# Mutating a minibinder against a YbjN domain-containing protein

The target was a YbjN domain-containing protein from Erysipelotrichia, and the sequence used may represent a single domain of it.

Target sequence: MNIKSIKEKLLNLGQKIGLQVQEEHKDSIILHTALAAEEYFIDTVYCRYLVYDSGTVHLFLTFSEVEKTSDRLFLINHFNETSPWFKGYIACINNKDFFELHYSTYKLENEDSVVDAFGFLLNVLLEENTINHIKAILACG

The starting design was a minibinder of 70 residues.

Starting sequence: RRRPIFFAMLVSFEDDDGNEISHPVLFVAYDDDDDDDDDGGLSDEEKEEIAKKLAPKVAKNLKKFYKLFN

Modelled complex:
Amino acid sequence: MNIKSIKEKLLNLGQKIGLQVQEEHKDSIILHTALAAEEYFIDTVYCRYLVYDSGTVHLFLTFSEVEKTSDRLFLINHFNETSPWFKGYIACINNKDFFELHYSTYKLENEDSVVDAFGFLLNVLLEENTINHIKAILACG
Amino acid sequence: RRRPIFFAMLVSFEDDDGNEISHPVLFVAYDDDDDDDDDGGLSDEEKEEIAKKLAPKVAKNLKKFYKLFN
């Protein structure tokens, strides 16, 4: 799989989906954007899409800063029991705790599959059941 | 019933050093029309109205994230 070709395809689609290059390496690329919904969406979500020439991809969705409480951890565990796509957790970033979702895949076939996977995962995120779980996690406490 | 529609725009903010940063934002809107053969997209005017409404809050949040990851 060719990083330059992936970059071109994602940037061409990115005029429609808003991805830009954050970092580019010989064997990987990091693209970023942010997600914003009309008023009923929780908050701005920071999005990082990591693509390796092996076909491995990672999607990180960083939500708001949260307190690490037992109730919140319980709700995150419940989300993880019922979500086949995303793993939720509290990440410590620069000594602050953030709610974050992570998805990774073993190996995508080609560059077009990498582009398609990003769109698919955004649609999974926006499913009503997924959004309601996230809202509960963020509102807890 | 409702289907998300995505569109991208750049949102600008000032970093701590006074530099203007333009950052991509993927806006998510929902089509209120439930007719499958109707125009399923948003006009440029509708997109601009959504972005204008959300941009101040988005820029504030982006500034925080930008510092964390950049």
């Amino acid at each position: 799989m060719n990083i330059k070709s992936i970059k071109e395809k994602l940037l061409n689609l990115g005029q429609k989906i808003g991805l830009q290059v954050q970092e580019e390496h010989k064997d990987s690329i990091i693209l970023h954007t942010a997600l914003a919904a009309e008023e009923y969406f929780i908050d701005t979500v920071y999005c990082r899409y990591l693509v390796y020439d092996s076909g491995t991809v990672h999607l990180f969705l960083t939500f708001s800063e949260v307190e690490k409480t037992s109730d919140r951890l319980f709700l995150i565990n419940h989300f993880n029991e019922t979500s086949p796509w995303f793993k939720g957790y509290i990440a410590c970033i620069n000594n602050k705790d953030f709610f974050e979702l992570h998805y990774s895949t073993y190996k995508l076939e080609n560059e077009d599959s990498v582009v398609d996977a990003f769109g698919f995962l955004l649609n999974v995120l926006l499913e009503e059941n997924t959004i309601n779980h996230i809202k509960a996690i963020l509102a807890c406490g | 019933r409702r289907r998300p529609i995505f569109f991208a725009m750049l949102v600008s903010f000032e970093d701590d050093d006074g530099n203007e940063i333009s950052h991509p934002v993927l806006f998510v809107a929902y089509d209120d029309d439930d007719d499958d053969d109707d125009d399923g997209g948003l006009s440029d005017e509708e997109k601009e109205e959504i972005a204008k409404k959300l941009a101040p809050k988005v820029a504030k949040n982006l500034k925080k994230f930008y510092k964390l990851f950049n």

The site centered on a target strand running from H32 to A36. The binder's second strand paired with it through backbone hydrogen bonds, while the binder's first strand lay against target I17, L122 and L126. The binder's helix ran past target E38, D43 and T44 toward a patch formed by Y46, R48, T62, I93 and F98.

All structures were computed, and every effect reported here rests on a model's rating of the predicted interface, not on a measurement.

## Variant 1: P24D

P24D, in the binder's second strand, came out behind the starting design in the prediction. The proline had rested against target G18, Q20, H32 and T33 and formed a backbone hydrogen bond with A34. Aspartate kept G18 and Q20 and made backbone hydrogen bonds to Q20 and T33, but lost the packing on H32 and T33 and the pairing with A34. A compact nonpolar ring probably suited this spot better than a carboxylate, which is costly to shield from water.

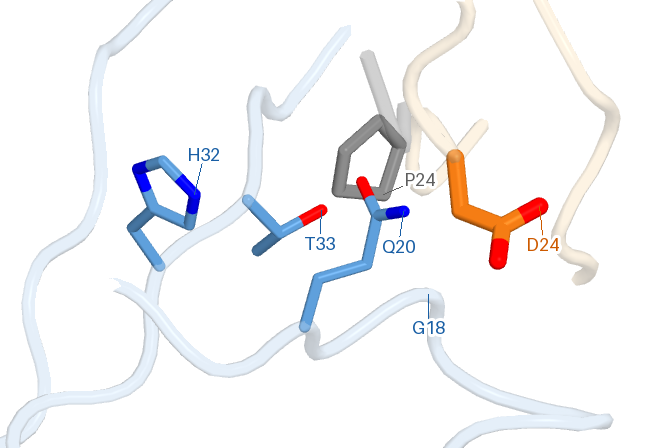
P24D beside target G18, Q20, H32 and T33, with the old side chain in gray, the new one in orange and target residues in blue. Here and below, any dashes link polar atoms that lie close in one sampled model; some don't hold up in repeat predictions, and the text doesn't count them.

## Variant 2: H23Q + F27L

The predicted effect of H23Q + F27L, both in the second strand, was negative. Binder H23 had packed against target H32, T33 and Y46 and hydrogen-bonded to Y46, whereas glutamine only grazed Q20, H32 and T33. Neighboring binder P24 also lost its backbone bond with target A34. Leucine at 27 touched target A36 as phenylalanine had, so the missing histidine ring seemed the likelier cause, although the mutations were not separated.

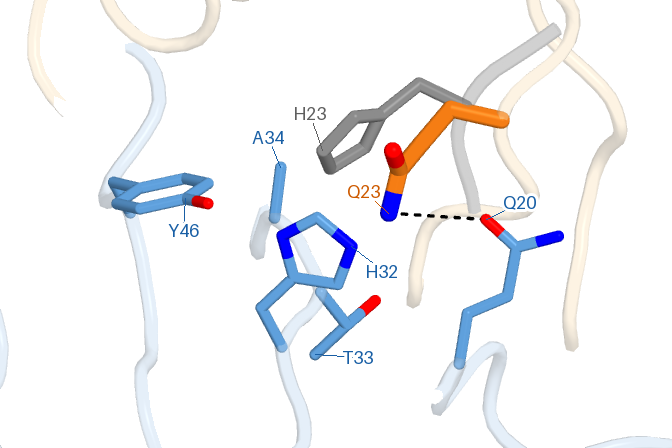
H23Q with target Q20, H32, T33, A34 and Y46.

## Variant 3: A8V

A8V, in the first strand, gave a predicted loss. Alanine had touched target I17, and valine extended that contact to K16 and G18. Elsewhere, binder F6 lost target L122, and binder H23 lost target Y46. The branched side chain may have nudged the binder out of position, costing more than the added contact was worth.

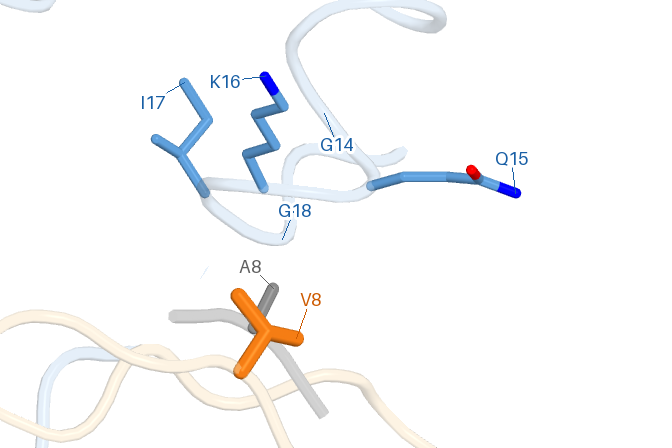
A8V against the target stretch from G14 to G18.

## Variant 4: F69R

F69R, at the end of the binder's helix, fell behind in the prediction. Phenylalanine had lain against target Y46, R48, T62 and I93, with a backbone hydrogen bond to Q22. Arginine retained only Y46, and binder N70 lost its own bond to Q22. A positive charge was plausibly unwelcome so near target R48.

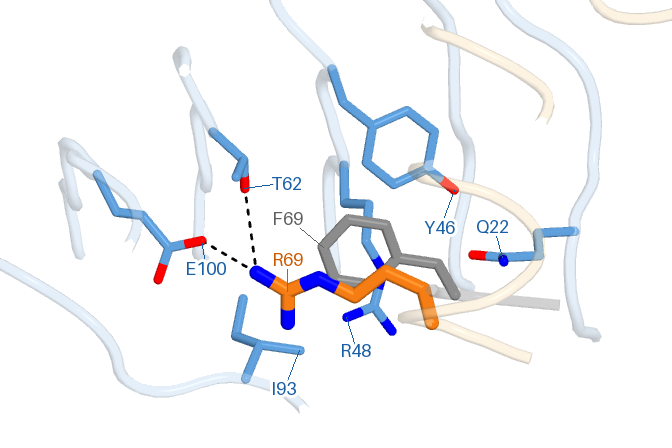
F69R with target Q22, Y46, R48, T62, I93 and E100.

## Variant 5: F27V

F27V left the prediction essentially unchanged and was not kept. The smaller valine barely reached target A36, on which phenylalanine had packed. This second-strand position apparently did not need a large ring.

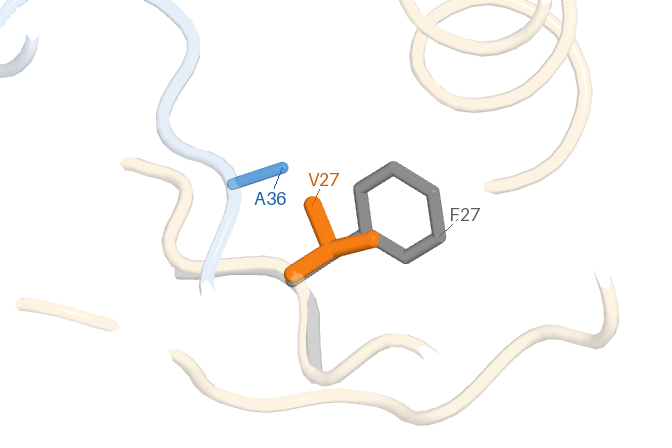
F27V next to target A36.

## Variant 6: K57Y + N70K

K57Y in the helix and N70K at the C-terminus together had a negative predicted effect. Binder K57 had formed a salt bridge with target D43, but uncharged tyrosine merely brushed T44. Binder N70 had hydrogen-bonded to target Q22 and Y46, and lysine found no stable partner. Two polar anchors disappeared at once, and either could have mattered.

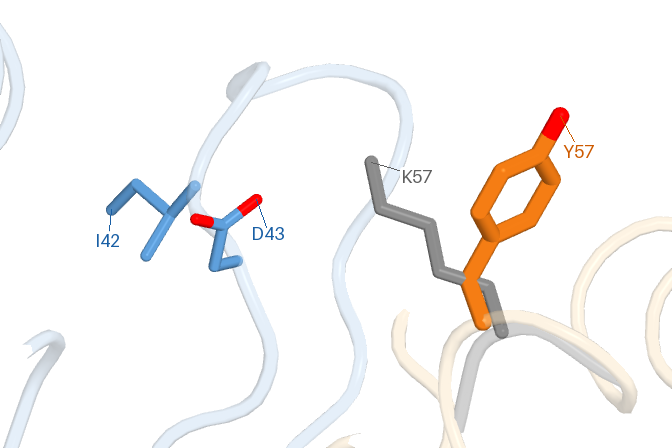
K57Y near target I42 and D43.

## Variant 7: F69Q

With F69Q, the design came out about level in the prediction, and the mutation was dropped. Glutamine held none of the phenylalanine's contacts at the helix end, and the hydrogen bonds from binder H23 to target Y46 and from binder N70 to target Q22 also vanished. The contacts did not explain why this cost so little. The result did suggest that the loss with F69R came from something arginine brought, perhaps its charge, more than from removing the ring.

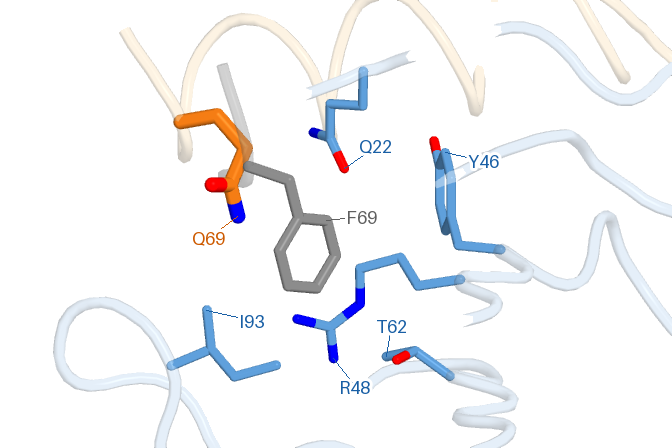
F69Q with target Q22, Y46, R48, T62 and I93.

## Variant 8: N61D

N61D, in the helix, produced a large predicted gain and became the best design so far. Like asparagine, aspartate packed against target T44 and hydrogen-bonded to it. The one new feature was a negative charge near target D43, normally a liability, so the contacts alone did not account for the gain. One possibility is that a carboxylate, being a stronger hydrogen-bond acceptor than an amide, held T44 more firmly.

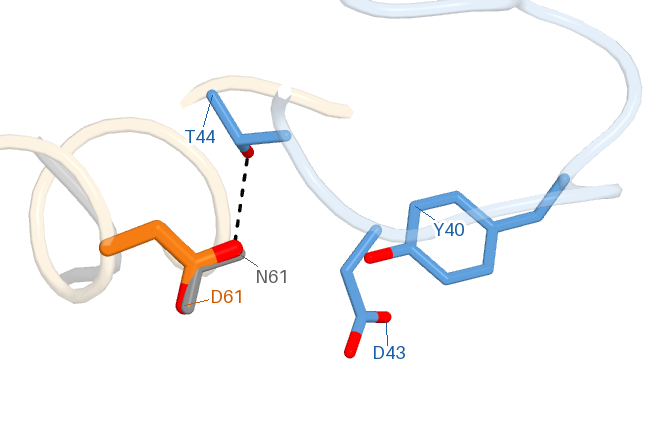
N61D beside target Y40, D43 and T44.

## Variant 9: F6Y + L26Y

F6Y + L26Y, one in each strand, came out far behind the N61D design in the prediction. Binder F6 had packed on target L122 and L126; tyrosine kept L126 and hydrogen-bonded to N123, but left L122. Tyrosine at 26 reached target L122 while preserving the leucine's contacts with I17 and L35 and its backbone pairing. Binder P4 lost target L126. The extra bulk and hydroxyl groups probably fitted this hydrophobic surface poorly, though neither tyrosine could be blamed alone.

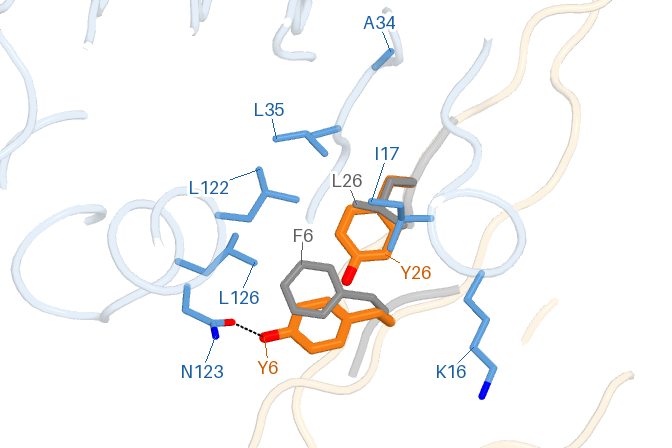
L26Y and F6Y among target K16, I17, A34, L35, L122, N123 and L126.

## Variant 10: H23N + F27M

A large predicted loss followed H23N + F27M in the second strand. Asparagine gave up the histidine's hold on target T33 and Y46 and only skimmed H32, while methionine hardly touched A36. Binder P24 lost target H32 and T33 and its backbone bond with A34. Since F27V had weakened the A36 contact without penalty, suspicion fell mainly on position 23.

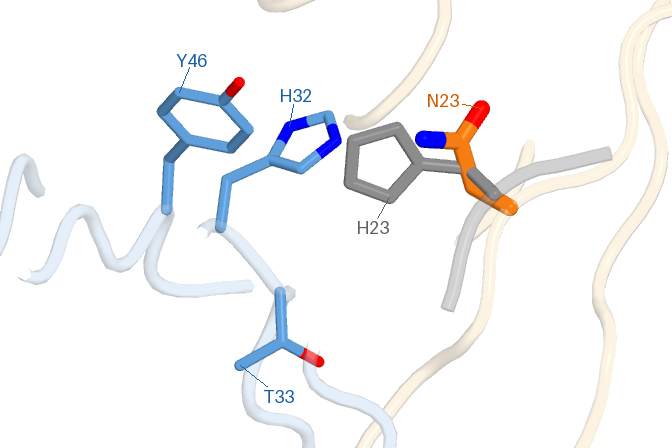
H23N with target H32, T33 and Y46.

## Variant 11: A29V + L54Q

The predicted effect of A29V + L54Q was positive, and both joined N61D in the best design so far. In the second strand, alanine had touched target E38, and valine touched E39 instead. In the helix, leucine had contacted target A37 and E38, and glutamine kept only E38.

The nearby packing also shifted. Binder F6 and V28 gained target L35, binder L26 traded target I17 and L35 for F118, and binder R2 lost a salt bridge with target E39. Valine favors strands and polar glutamine is a reasonable neighbor for glutamate, so either mutation could have helped.

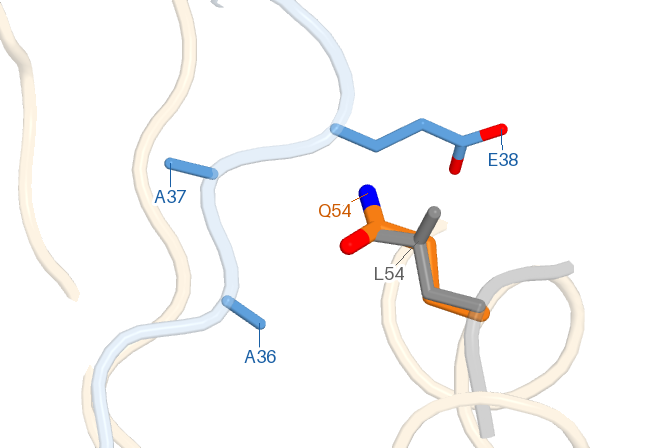
L54Q alongside target A36, A37 and E38.

## Variant 12: L10P + H23L

L10P + H23L trailed the new best design so far in the prediction. Binder L10, in the first strand, had scarcely touched target Q20, and proline made no lasting contact. Leucine at 23 kept target H32 but not T33 or Y46, and binder P24 again lost its pairing with target A34. Proline lacks a backbone NH and often disrupts strands, so both mutations were plausible causes.

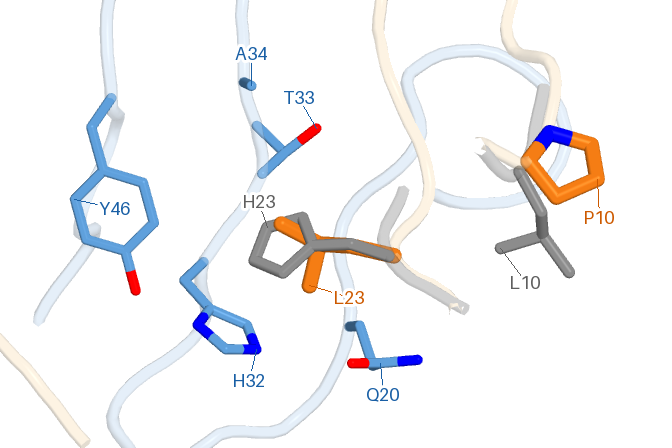
H23L and L10P with target Q20, H32, T33, A34 and Y46.

## Variant 13: A8V

A8V, now on the design carrying three mutations, again gave a predicted loss. Valine pressed on target Q15 through G18, which alanine had only lightly touched. As before, binder H23 lost target Y46, and this time H32 as well. The repeat supported the idea that bulk at this first-strand position disturbed the neighboring strand.

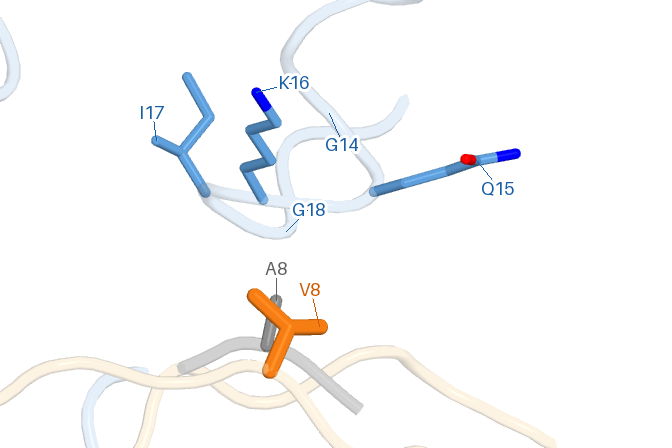
A8V with target G14, Q15, K16, I17 and G18.

## Variant 14: H23K + F65Y

For H23K + F65Y, the predicted effect was negative. In the helix, binder F65 had packed on target Y46 and T62; tyrosine packed on T44 and Y46 and hydrogen-bonded to the backbones of T44 and T62. Lysine at 23 lost all the histidine's contacts and just grazed target Q20, while binder P24 came away from target H32 and T33. Any benefit of the new hydroxyl may have been masked by this loosening of the strand.

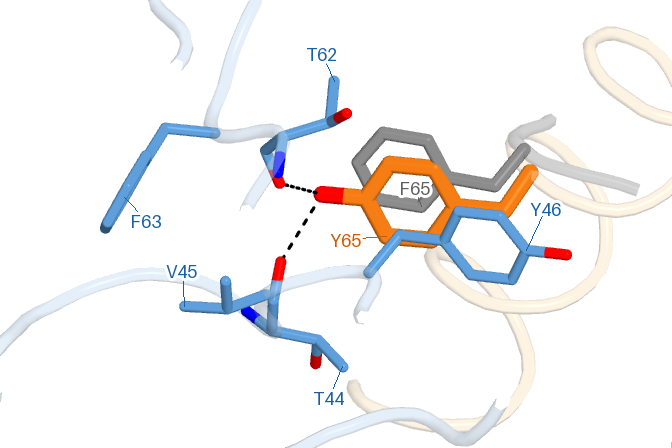
F65Y with target T44, V45, Y46, T62 and F63.

## Variant 15: H23L + K57R

H23L + K57R came out behind in the prediction. Arginine in the helix preserved the lysine's salt bridge with target D43 and added one with E38. Leucine at 23 packed on target Q20, H32 and T33 but missed Y46, and binder P24 once more lost H32, T33 and its pairing with A34. Hydrophobic bulk seemed a poor substitute for the flat histidine ring, and the value of arginine alone remained unknown.

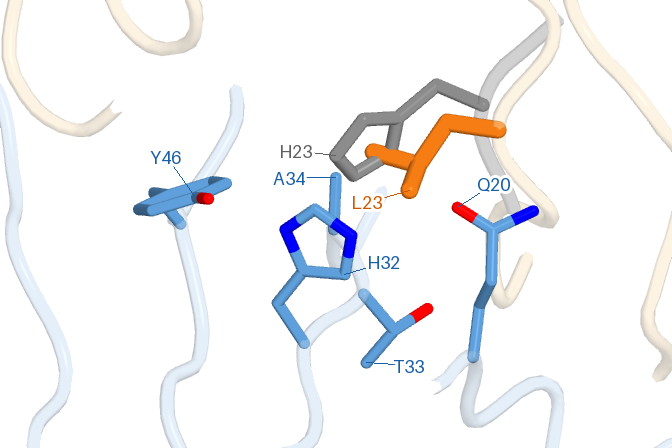
H23L with target Q20, H32, T33, A34 and Y46.

## Variant 16: Y30A

Y30A made no appreciable difference to the prediction and was not carried forward. Tyrosine, in the second strand, had packed on target E39 and Y40 and made a backbone hydrogen bond to E39. Alanine retained only a faint touch on E39, suggesting that these contacts contributed little.

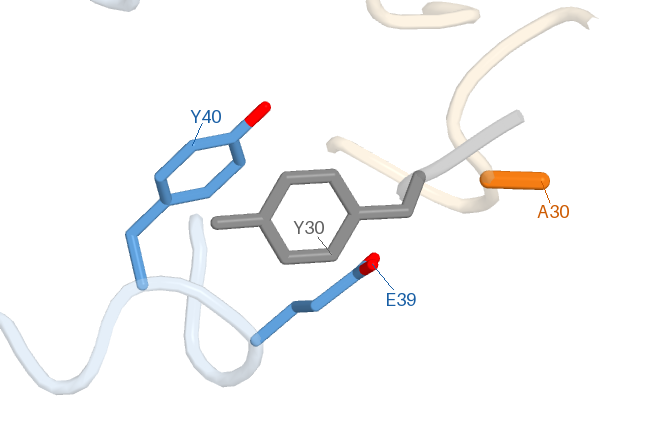
Y30A beside target E39 and Y40.

## Variant 17: V28E

V28E, also in the second strand, resulted in a predicted loss. Valine had nestled among target L35, A37, Y40 and L126, with its backbone paired to A36. Glutamate hydrogen-bonded to Y40 and packed against it but lost the rest, and binder V29 and Y30 each lost an interaction with target E39. The charge probably could not settle into this largely nonpolar pocket.

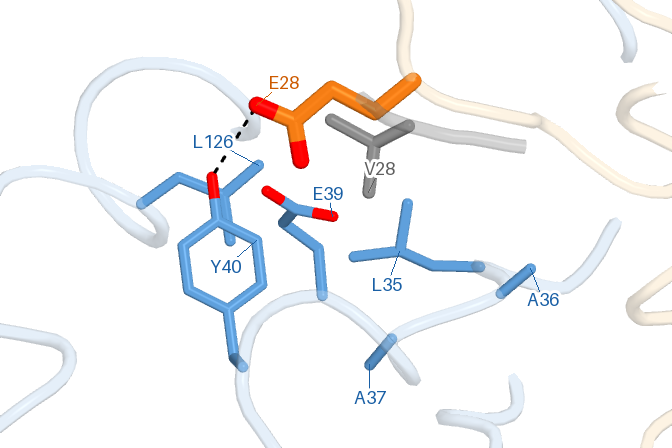
V28E with target L35, A36, A37, E39, Y40 and L126.

## The final design

The best design overall carried A29V + L54Q + N61D. It came out far ahead of the start in the prediction, and its interface was modelled with confidence.

Final sequence: RRRPIFFAMLVSFEDDDGNEISHPVLFVVYDDDDDDDDDGGLSDEEKEEIAKKQAPKVAKDLKKFYKLFN

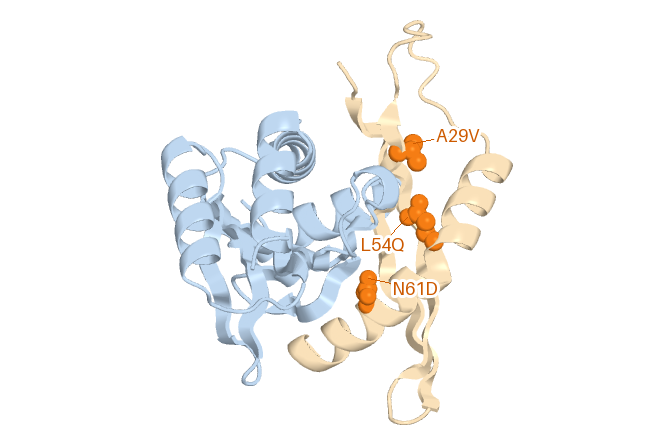
The final complex, with the target in pale blue, the binder in pale orange and the side chains that differ from the start as orange spheres.

## What this target wants from a binder

The predictions favored an intact strand pairing, with binder P24, L26 and V28 bonded to the backbone of target A34 and A36. Histidine at 23 appeared to support this by lying against target H32, T33 and Y46. Every variant replacing it fell behind, though each also carried a second mutation. Toward target L35, F118, L122 and L126, the favored binder side chains were nonpolar: F6, L26 and V28. Position 8 did better with alanine than with valine.

In the helix, the clearest predicted preference was for aspartate at 61, which in the final model hydrogen-bonded to both the side chain and the backbone of target T44. Q54 and the strand residue V29 were favored as a pair. Binder K57 complemented target D43 and F65 covered target Y46 and T62, but neither was tested alone.

The large aromatics at binder positions 27, 30 and 69 could each be replaced with little predicted effect. The predictions disfavored acidic residues at 24 and 28, arginine at 69, and tyrosines at 6 and 26 together. New hydrogen bonds or salt bridges did not rescue variants that loosened the paired strand.